A histidine on the face of a helix, able both to stack against rings and to form hydrogen bonds, was the most distinctive residue of the site on this target, a putative bacterial RNA-binding protein. Nearby lay a patch of leucines and a loop rich in basic side chains.

Target sequence: MTQRKPLSPTQRKHLKGLAHALKPMVMVGKEGVTESVVTAADEVLATQELIKVRFQEFKEQRNELSEELAERANAHLVGIIGHMATLYRPHANPDKRKIRLPKA

Starting binder, a nanobody: QVQLVESGGGLVQSGDSLRLSCTASGRLSDFVAVGWYRQAPGKRRELVADIFSNGDTYYADSVKGRFTISRDNTKDTVYLQMNSLKPEDTAVYYCNARESGTLDPYWGKGTQVTVSS

Here is the predicted structure of the unmutated complex.
Amino acid sequence: MTQRKPLSPTQRKHLKGLAHALKPMVMVGKEGVTESVVTAADEVLATQELIKVRFQEFKEQRNELSEELAERANAHLVGIIGHMATLYRPHANPDKRKIRLPKA
Amino acid sequence: QVQLVESGGGLVQSGDSLRLSCTASGRLSDFVAVGWYRQAPGKRRELVADIFSNGDTYYADSVKGRFTISRDNTKDTVYLQMNSLKPEDTAVYYCNARESGTLDPYWGKGTQVTVSS
């Protein structure tokens, strides 16, 4: 599988638009980005492609942990707002993709 | 099970305007995004415009300044005002809506827009 391409600014904005009303599907608690958190993120990304992750703590570490989670789940980090990180991973088969991004 | 019905397509000349409508059989407020895709013969379906539940909009570069998306939640309808139409805008236009929370897509059957020179 090839290295994932960066999201363009246009694509990122569109994903943020889709994400604004999402509720978190993954919670990161006191233990941080554990294997069980990564597994949970991987499972929901496989079906939803775009998810929010809520951090219970980690105010100053949130950016770093969000980047770690995105990397371990082979996902894009779309953005971080407050206690929420937004992750995106398109289905590998373009015909099965739920989200059709705008052109780059 | 929400149905989306497009209307307003037709044959027009270059420079003309058309307004497309997409009416949902359910509540439009159940969707985080409603918008328009188009597919010209031999090409992939492409995103034209979206309107999000928070009021933000997106437009493809090829239609910016010419097309305007808007919605009326009281009629459960989304509109695409298409001004300064070009032959390149010729396509079947599909309404698409995404459920809040799940982002599950719903598609209309499409309406043909043909712009002659």

All structures and effects on binding were computed, not measured. Residues are numbered sequentially along each chain, not by an antibody scheme.

At the start, binder Phe52 in CDR2 lay across that histidine, target His14, and the neighbouring Gly17 and Leu18. In CDR3, binder Leu103 rested on target Leu22 and Leu50, while binder Arg98, Thr102 and Asp104 converged on target Lys98. Each variant was made from the running best, and its mutations were kept only if the prediction improved.

## Variant 1: Arg98Val

From what the model said, Arg98Val likely enhanced binding. The CDR3 arginine had donated a hydrogen bond to the backbone of target Lys98, whereas valine settled against target Leu18. Binder Tyr58 lost touch with target His14. A nonpolar contact, with less positive charge beside a basic loop, plausibly outweighed the losses. Val98 was carried forward.

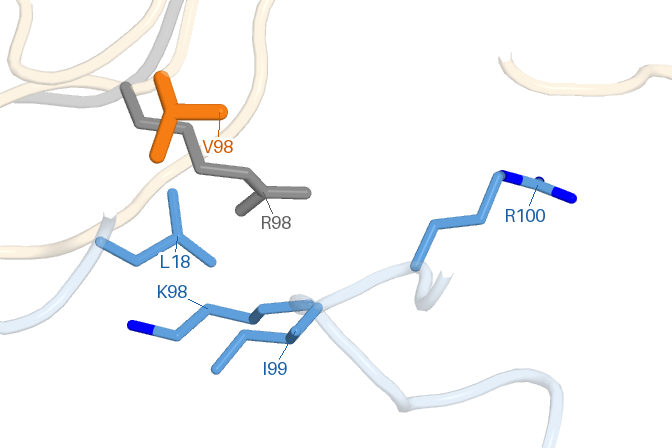
Arg98Val beside target Leu18 and Lys98, with the old side chain gray, the new one orange and target residues blue. Each close-up shows one of several predicted models, with close polar atoms joined by dashes; only those that persist from model to model count as bonds in the text.

## Variant 2: Ala33Ser

Predicted binding with Ala33Ser worsened sharply. Both residues only grazed target Leu18 from CDR1, so the contacts did not explain the loss.

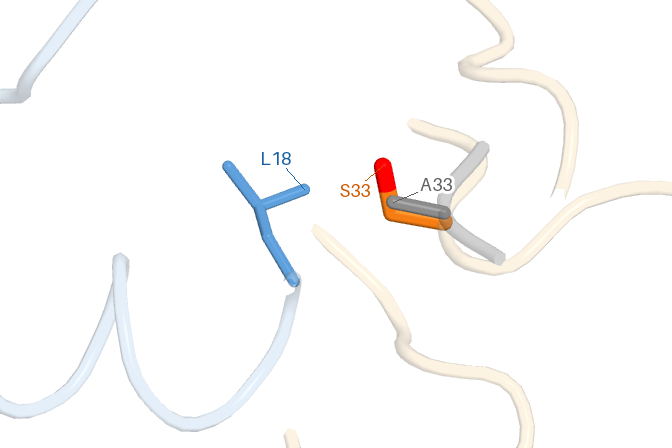
Ala33Ser beside target Leu18.

## Variant 3: Val32Leu, Phe52Asn, Val98Gly

The Val32Leu, Phe52Asn and Val98Gly form was predicted to grip the target far less tightly, and could not be placed reliably. All three original residues had touched target Leu18. Removing the ring and the valine at 98 may have uncovered that surface, although no mutation could be blamed individually.

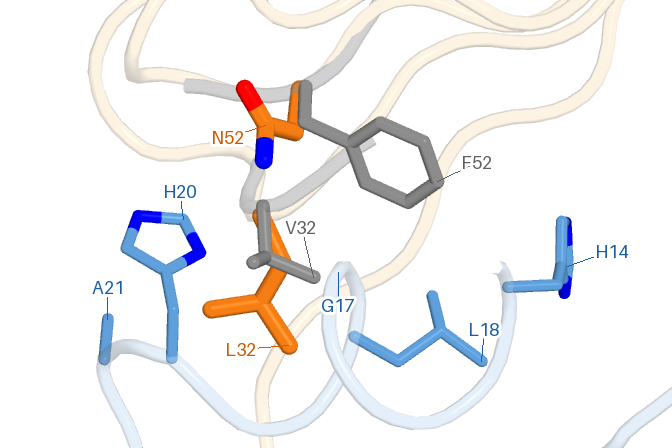
Phe52Asn and Val32Leu laid onto the earlier pose, near target His14, Gly17 and Leu18.

## Variant 4: Thr102Gln

Thr102Gln gave a much looser predicted binder than the running best, with no dependable pose. Threonine had bonded to target Lys98 through its own backbone, which glutamine shares. Its short, branched side chain may therefore have mattered for shaping CDR3.

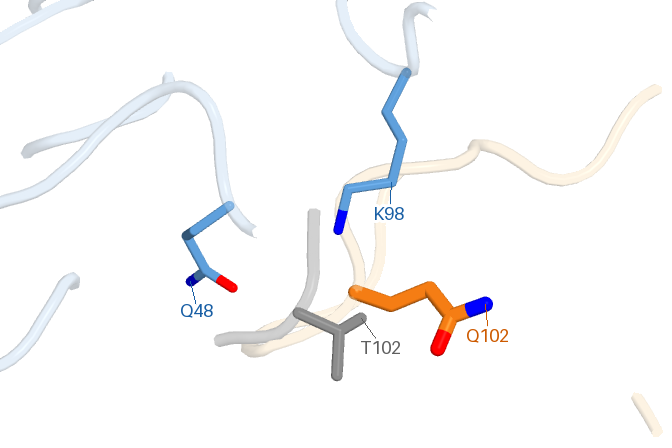
Thr102Gln laid onto the earlier pose, near target Gln48 and Lys98.

## Variant 5: Asp104Glu

According to the model, Asp104Glu likely had little effect on binding. Both acids formed a salt bridge with target Lys98, whose flexible side chain presumably accommodated the extra methylene. Asp104 stayed.

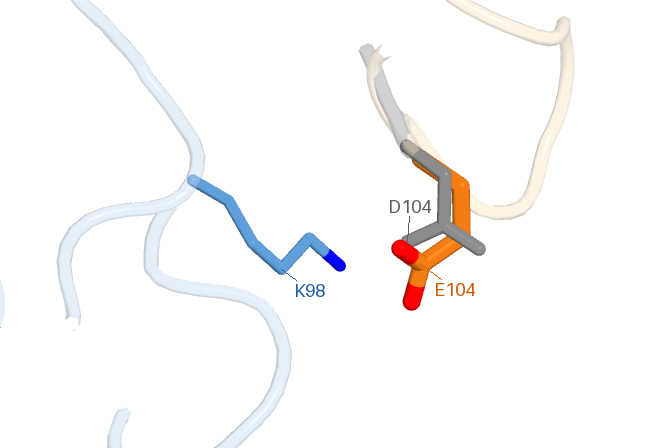
Asp104Glu beside target Lys98.

## Variant 6: Val32Ser, Phe52Tyr, Pro105Tyr

Computed binding with Val32Ser, Phe52Tyr and Pro105Tyr improved. Ser32 kept valine's contact with target Leu18 and added a hydrogen bond to its backbone. Tyr52 still covered target His14 and Gly17, left Leu18, and formed a hydrogen bond to His14. Where proline had leaned on target Lys98, Tyr105 lay against target Ile99 and Arg100 and bonded to the latter's backbone.

Elsewhere, the backbone of binder Thr57 gained a hydrogen bond to target Lys13, binder Asp50 lost its bond to target His14, and binder Leu47 parted from target Pro102. Each mutation added a hydroxyl group, which may have suited this mixture of nonpolar surface and exposed polar atoms, but their contributions were not separated. All three were carried forward.

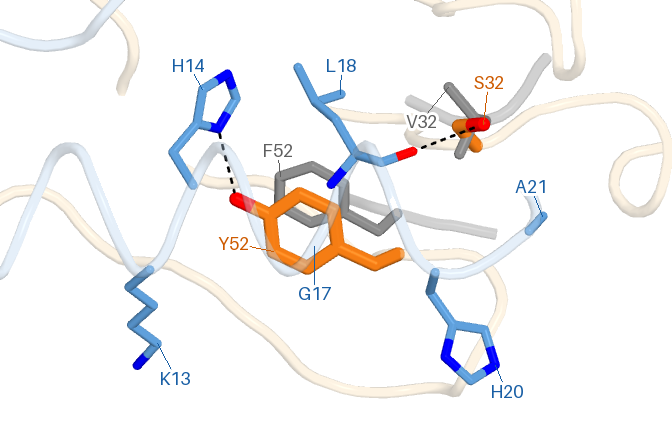
Phe52Tyr and Val32Ser with target His14, Gly17 and Leu18.

## Variant 7: Tyr52Leu

The Tyr52Leu form was expected to hold the target far less tightly. Leucine still touched target His14 and Gly17 but could not bond to the histidine, and binder Thr57 lost its bond to target Lys13. Binder Tyr37, Asp50 and Asp56 gained contacts with target Arg100, His14 and Lys13, respectively, yet these apparently could not replace the phenolic ring.

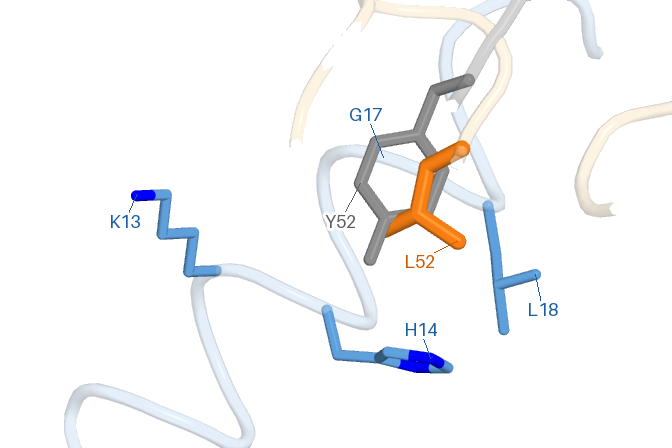
Tyr52Leu with target Lys13, His14 and Gly17.

## Variant 8: Tyr105Trp

With Tyr105Trp, the modelled binder was far looser than the running best, and its position was uncertain. Tyrosine had fitted against target Ile99 and Arg100. The bulkier indole, lacking a hydroxyl, probably could not reproduce that fit or the bond to the Arg100 backbone.

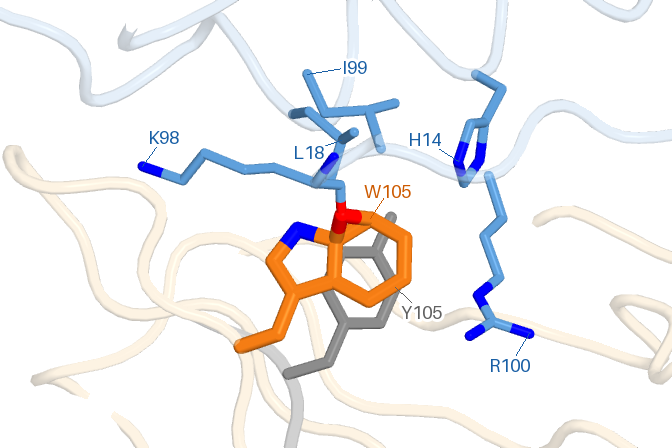
Tyr105Trp with target Lys98, Ile99 and Arg100.

## Variant 9: Ser53Tyr, Thr57Glu, Leu103Asp

The model indicated that Ser53Tyr, Thr57Glu and Leu103Asp likely diminished binding greatly, and it offered no reliable pose. Ser53 had skimmed target His20 and Ala21, and Thr57 had bonded to target Lys13. Putting a charge where Leu103 met target Leu22 and Leu50 was a plausible cause, though it was not isolated.

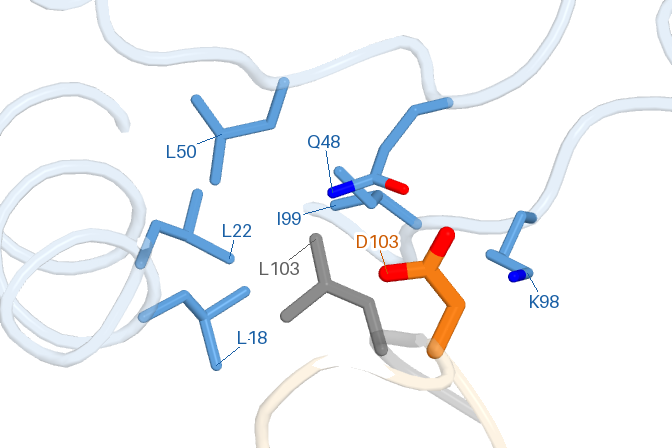
Leu103Asp laid onto the earlier pose, near target Leu22 and Leu50.

## Variant 10: Ala33Leu, Tyr52Phe, Asn54Gly

Predicted binding with Ala33Leu, Tyr52Phe and Asn54Gly fell steeply, and the pose shifted. Phe52 touched target His14 without a hydrogen bond, Leu33 found no steady partner, and Gly54 gave up asparagine's contact with target His20. Binder Leu47, Thr57 and Val98 also lost contacts, so the damage was widespread and could not be traced to one mutation.

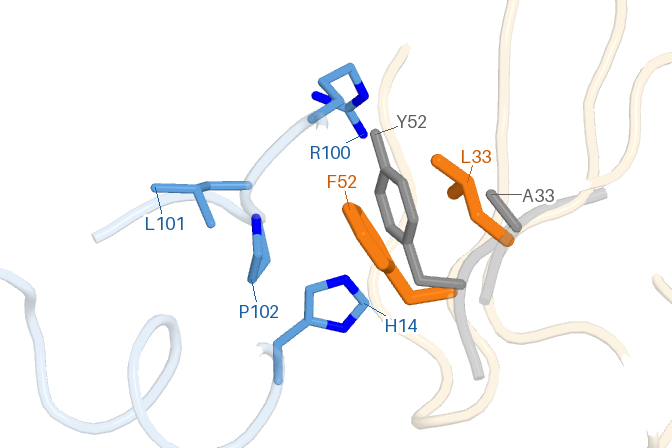
Tyr52Phe and Ala33Leu near target His14, Arg100 and Pro102, with the old binder laid onto the new pose.

## Variant 11: Ser53Thr, Asn54Tyr, Tyr105Val

The Ser53Thr, Asn54Tyr and Tyr105Val form had a far weaker computed grip and no trustworthy pose. The first two mutations added bulk near target His20, while valine was probably too short to replace tyrosine against target Ile99 and Arg100. Either region could have been responsible.

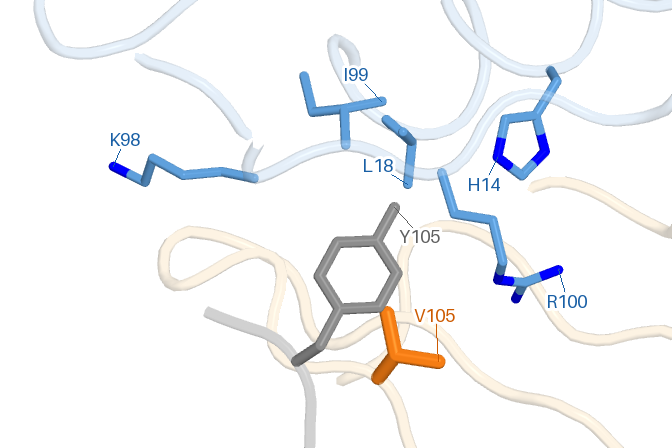
Tyr105Val with target Lys98, Ile99 and Arg100.

## Variant 12: Val98Arg

The reversion Val98Arg produced a much looser predicted binder than the running best, with no convincing placement. Valine had rested on target Leu18, and the result supported the inference that a compact nonpolar group suited this spot better than a long cation.

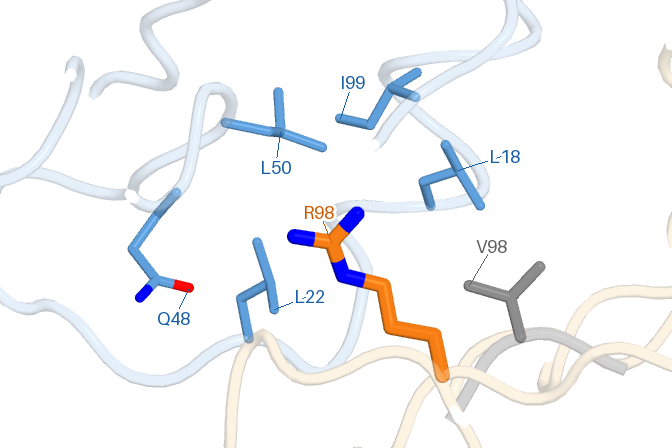
Val98Arg with target Leu18, Leu22 and Ile99.

## Variant 13: Asp104Asn

By the model's account, Asp104Asn likely left binding about the same. The salt bridge to target Lys98 dwindled to a glancing contact, while binder Glu46 gained one with target Lys103. Either the original bridge contributed little or the new one compensated. Asp104 was retained.

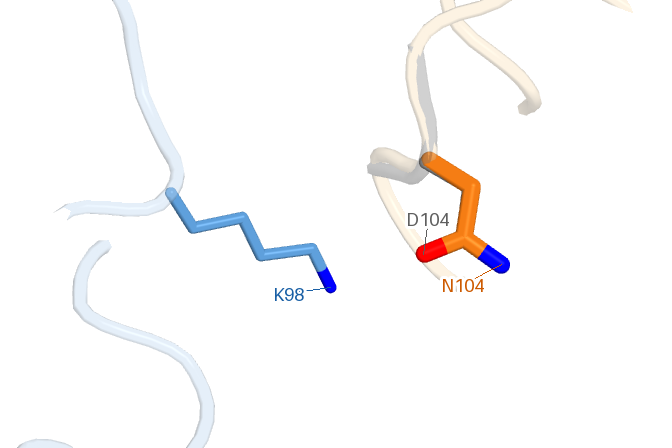
Asp104Asn beside target Lys98.

## Variant 14: Asn54Tyr

Modelled binding with Asn54Tyr alone worsened greatly. Tyrosine kept asparagine's contact with target His20 and added one with Gly17, so the contacts offered no clear explanation. Touching more of the helix did not ensure a better prediction.

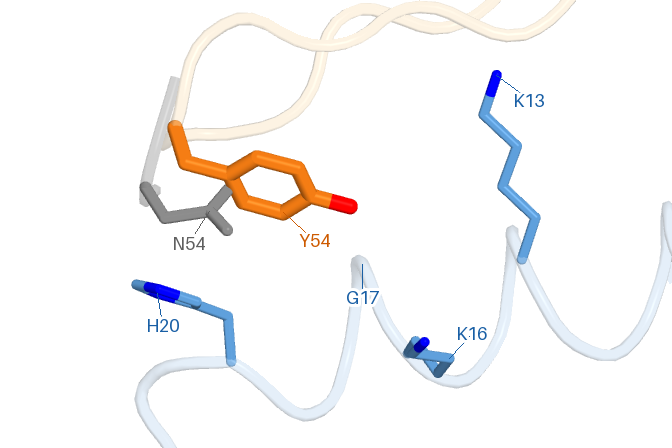
Asn54Tyr with target Gly17 and His20.

## Variant 15: Leu103Met

The Leu103Met form was predicted to grip much less tightly. Methionine stayed on target Leu22 but exchanged Leu50 for Leu18 and Ile99, and binder Thr57 lost its bond to target Lys13. Since both side chains are nonpolar, leucine's branched shape seemed to matter.

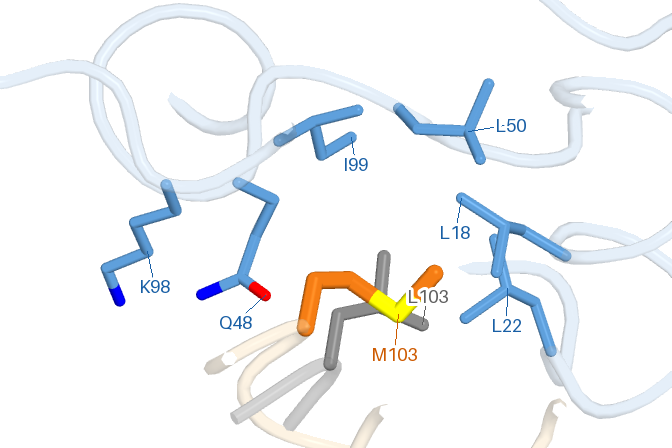
Leu103Met with target Leu18, Leu22, Leu50 and Ile99.

## Variant 16: Tyr52Leu, Ser53Phe, Asp104Ser

Together, Tyr52Leu, Ser53Phe and Asp104Ser gave a far looser computed binder than the running best, with an unresolved pose. They removed the ring on target His14, added bulk near target His20 and withdrew the charge facing target Lys98. Tyr52Leu had been damaging alone and may have sufficed here.

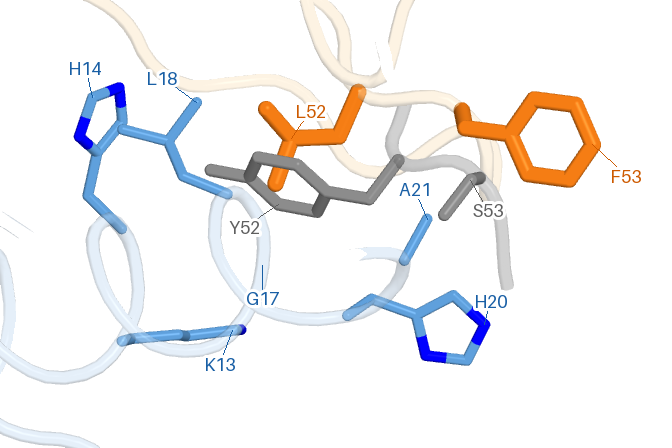
Tyr52Leu and Ser53Phe with target His14, Gly17 and His20.

## Variant 17: Ser32Ile

The model suggested that Ser32Ile likely weakened binding severely, leaving no credible pose. Isoleucine's side chain could not supply serine's hydrogen bond to the backbone of target Leu18. Being larger than the valine accommodated earlier, it may also have crowded the helix.

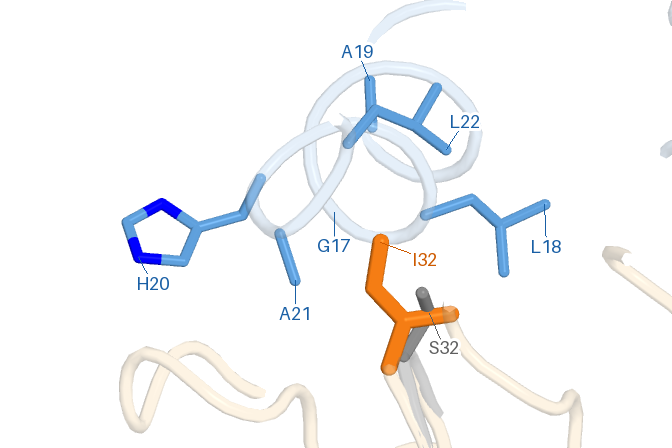
Ser32Ile laid onto the earlier pose, near target Leu18 and Ala21.

## Variant 18: Asp50His, Gly101Val, Leu103Tyr

Expected binding with Asp50His, Gly101Val and Leu103Tyr dropped sharply, and the binder could not be positioned with confidence. Asp50 had only brushed target His14, and Gly101 target Leu22 and Gln48. Enlarging binder positions 101 and 103 may have overfilled the space by target Leu22 and Leu50, although none of these mutations was tested alone.

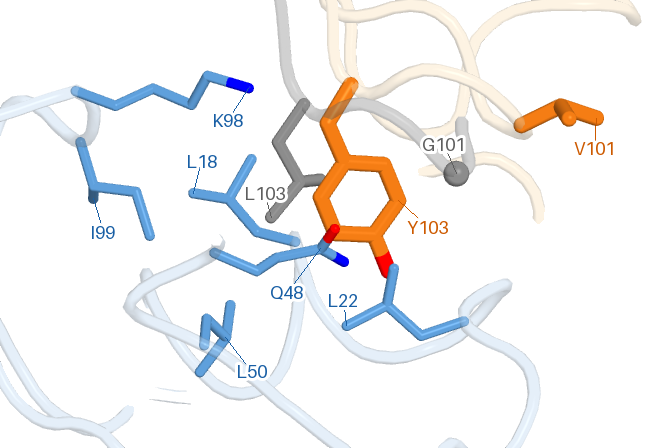
Leu103Tyr and Gly101Val laid onto the earlier pose, near target Leu22, Gln48 and Leu50.

## Variant 19: Tyr52Asn, Gly101Pro, Leu103Phe

The Tyr52Asn, Gly101Pro and Leu103Phe form held the target far less tightly in the model, which settled on no clear arrangement. Losing the ring on target His14, stiffening CDR3 with proline and putting a larger group against target Leu22 and Leu50 could each have contributed.

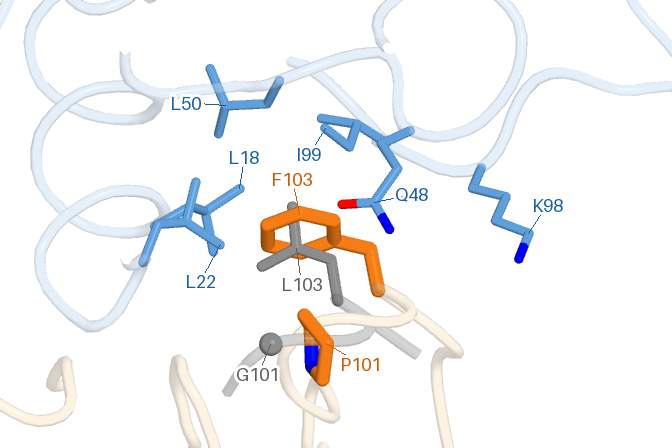
Leu103Phe and Gly101Pro with target Leu22, Gln48 and Leu50.

## What the predictions favored

The overall best was variant 6, carrying Val32Ser, Phe52Tyr, Arg98Val and Pro105Tyr. Its predicted binding was far better than that of the starting design, and its interface was modelled with moderate confidence.

Final sequence: QVQLVESGGGLVQSGDSLRLSCTASGRLSDFSAVGWYRQAPGKRRELVADIYSNGDTYYADSVKGRFTISRDNTKDTVYLQMNSLKPEDTAVYYCNAVESGTLDYYWGKGTQVTVSS

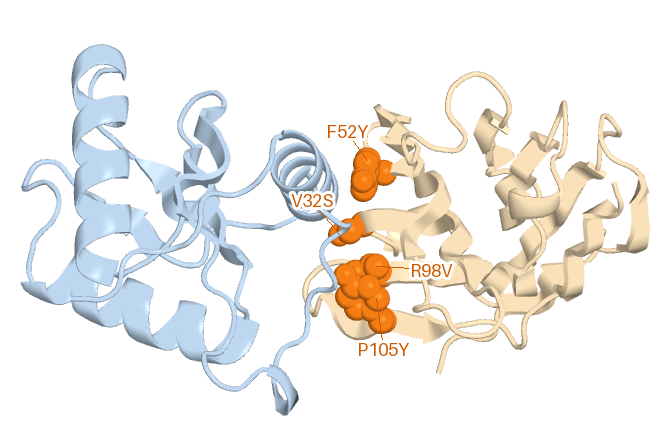
The final complex, with the target pale blue, the binder pale orange and side chains that differ from the start as orange spheres.

Along the target helix, the predictions favored a binder with tyrosine at 52 to cover and bond to His14, and with small residues against Leu18: a hydrogen-bonding serine at 32 and a nonpolar valine at 98. In CDR3 they also favored leucine at 103 against target Leu22 and Leu50, threonine at 102 beside target Lys98, and tyrosine at 105 along target Ile99 and Arg100. Binder position 104 was more tolerant, accepting either acid or asparagine.

The changes to avoid in the binder were arginine at 98, leucine at 52, methionine at 103, serine at 33, and the larger side chains tried at 32, 54, 102 and 105. Despite the target's basic loop, the predictions appeared to favor closely fitted shapes and well-placed hydrogen bonds more than any particular salt bridge.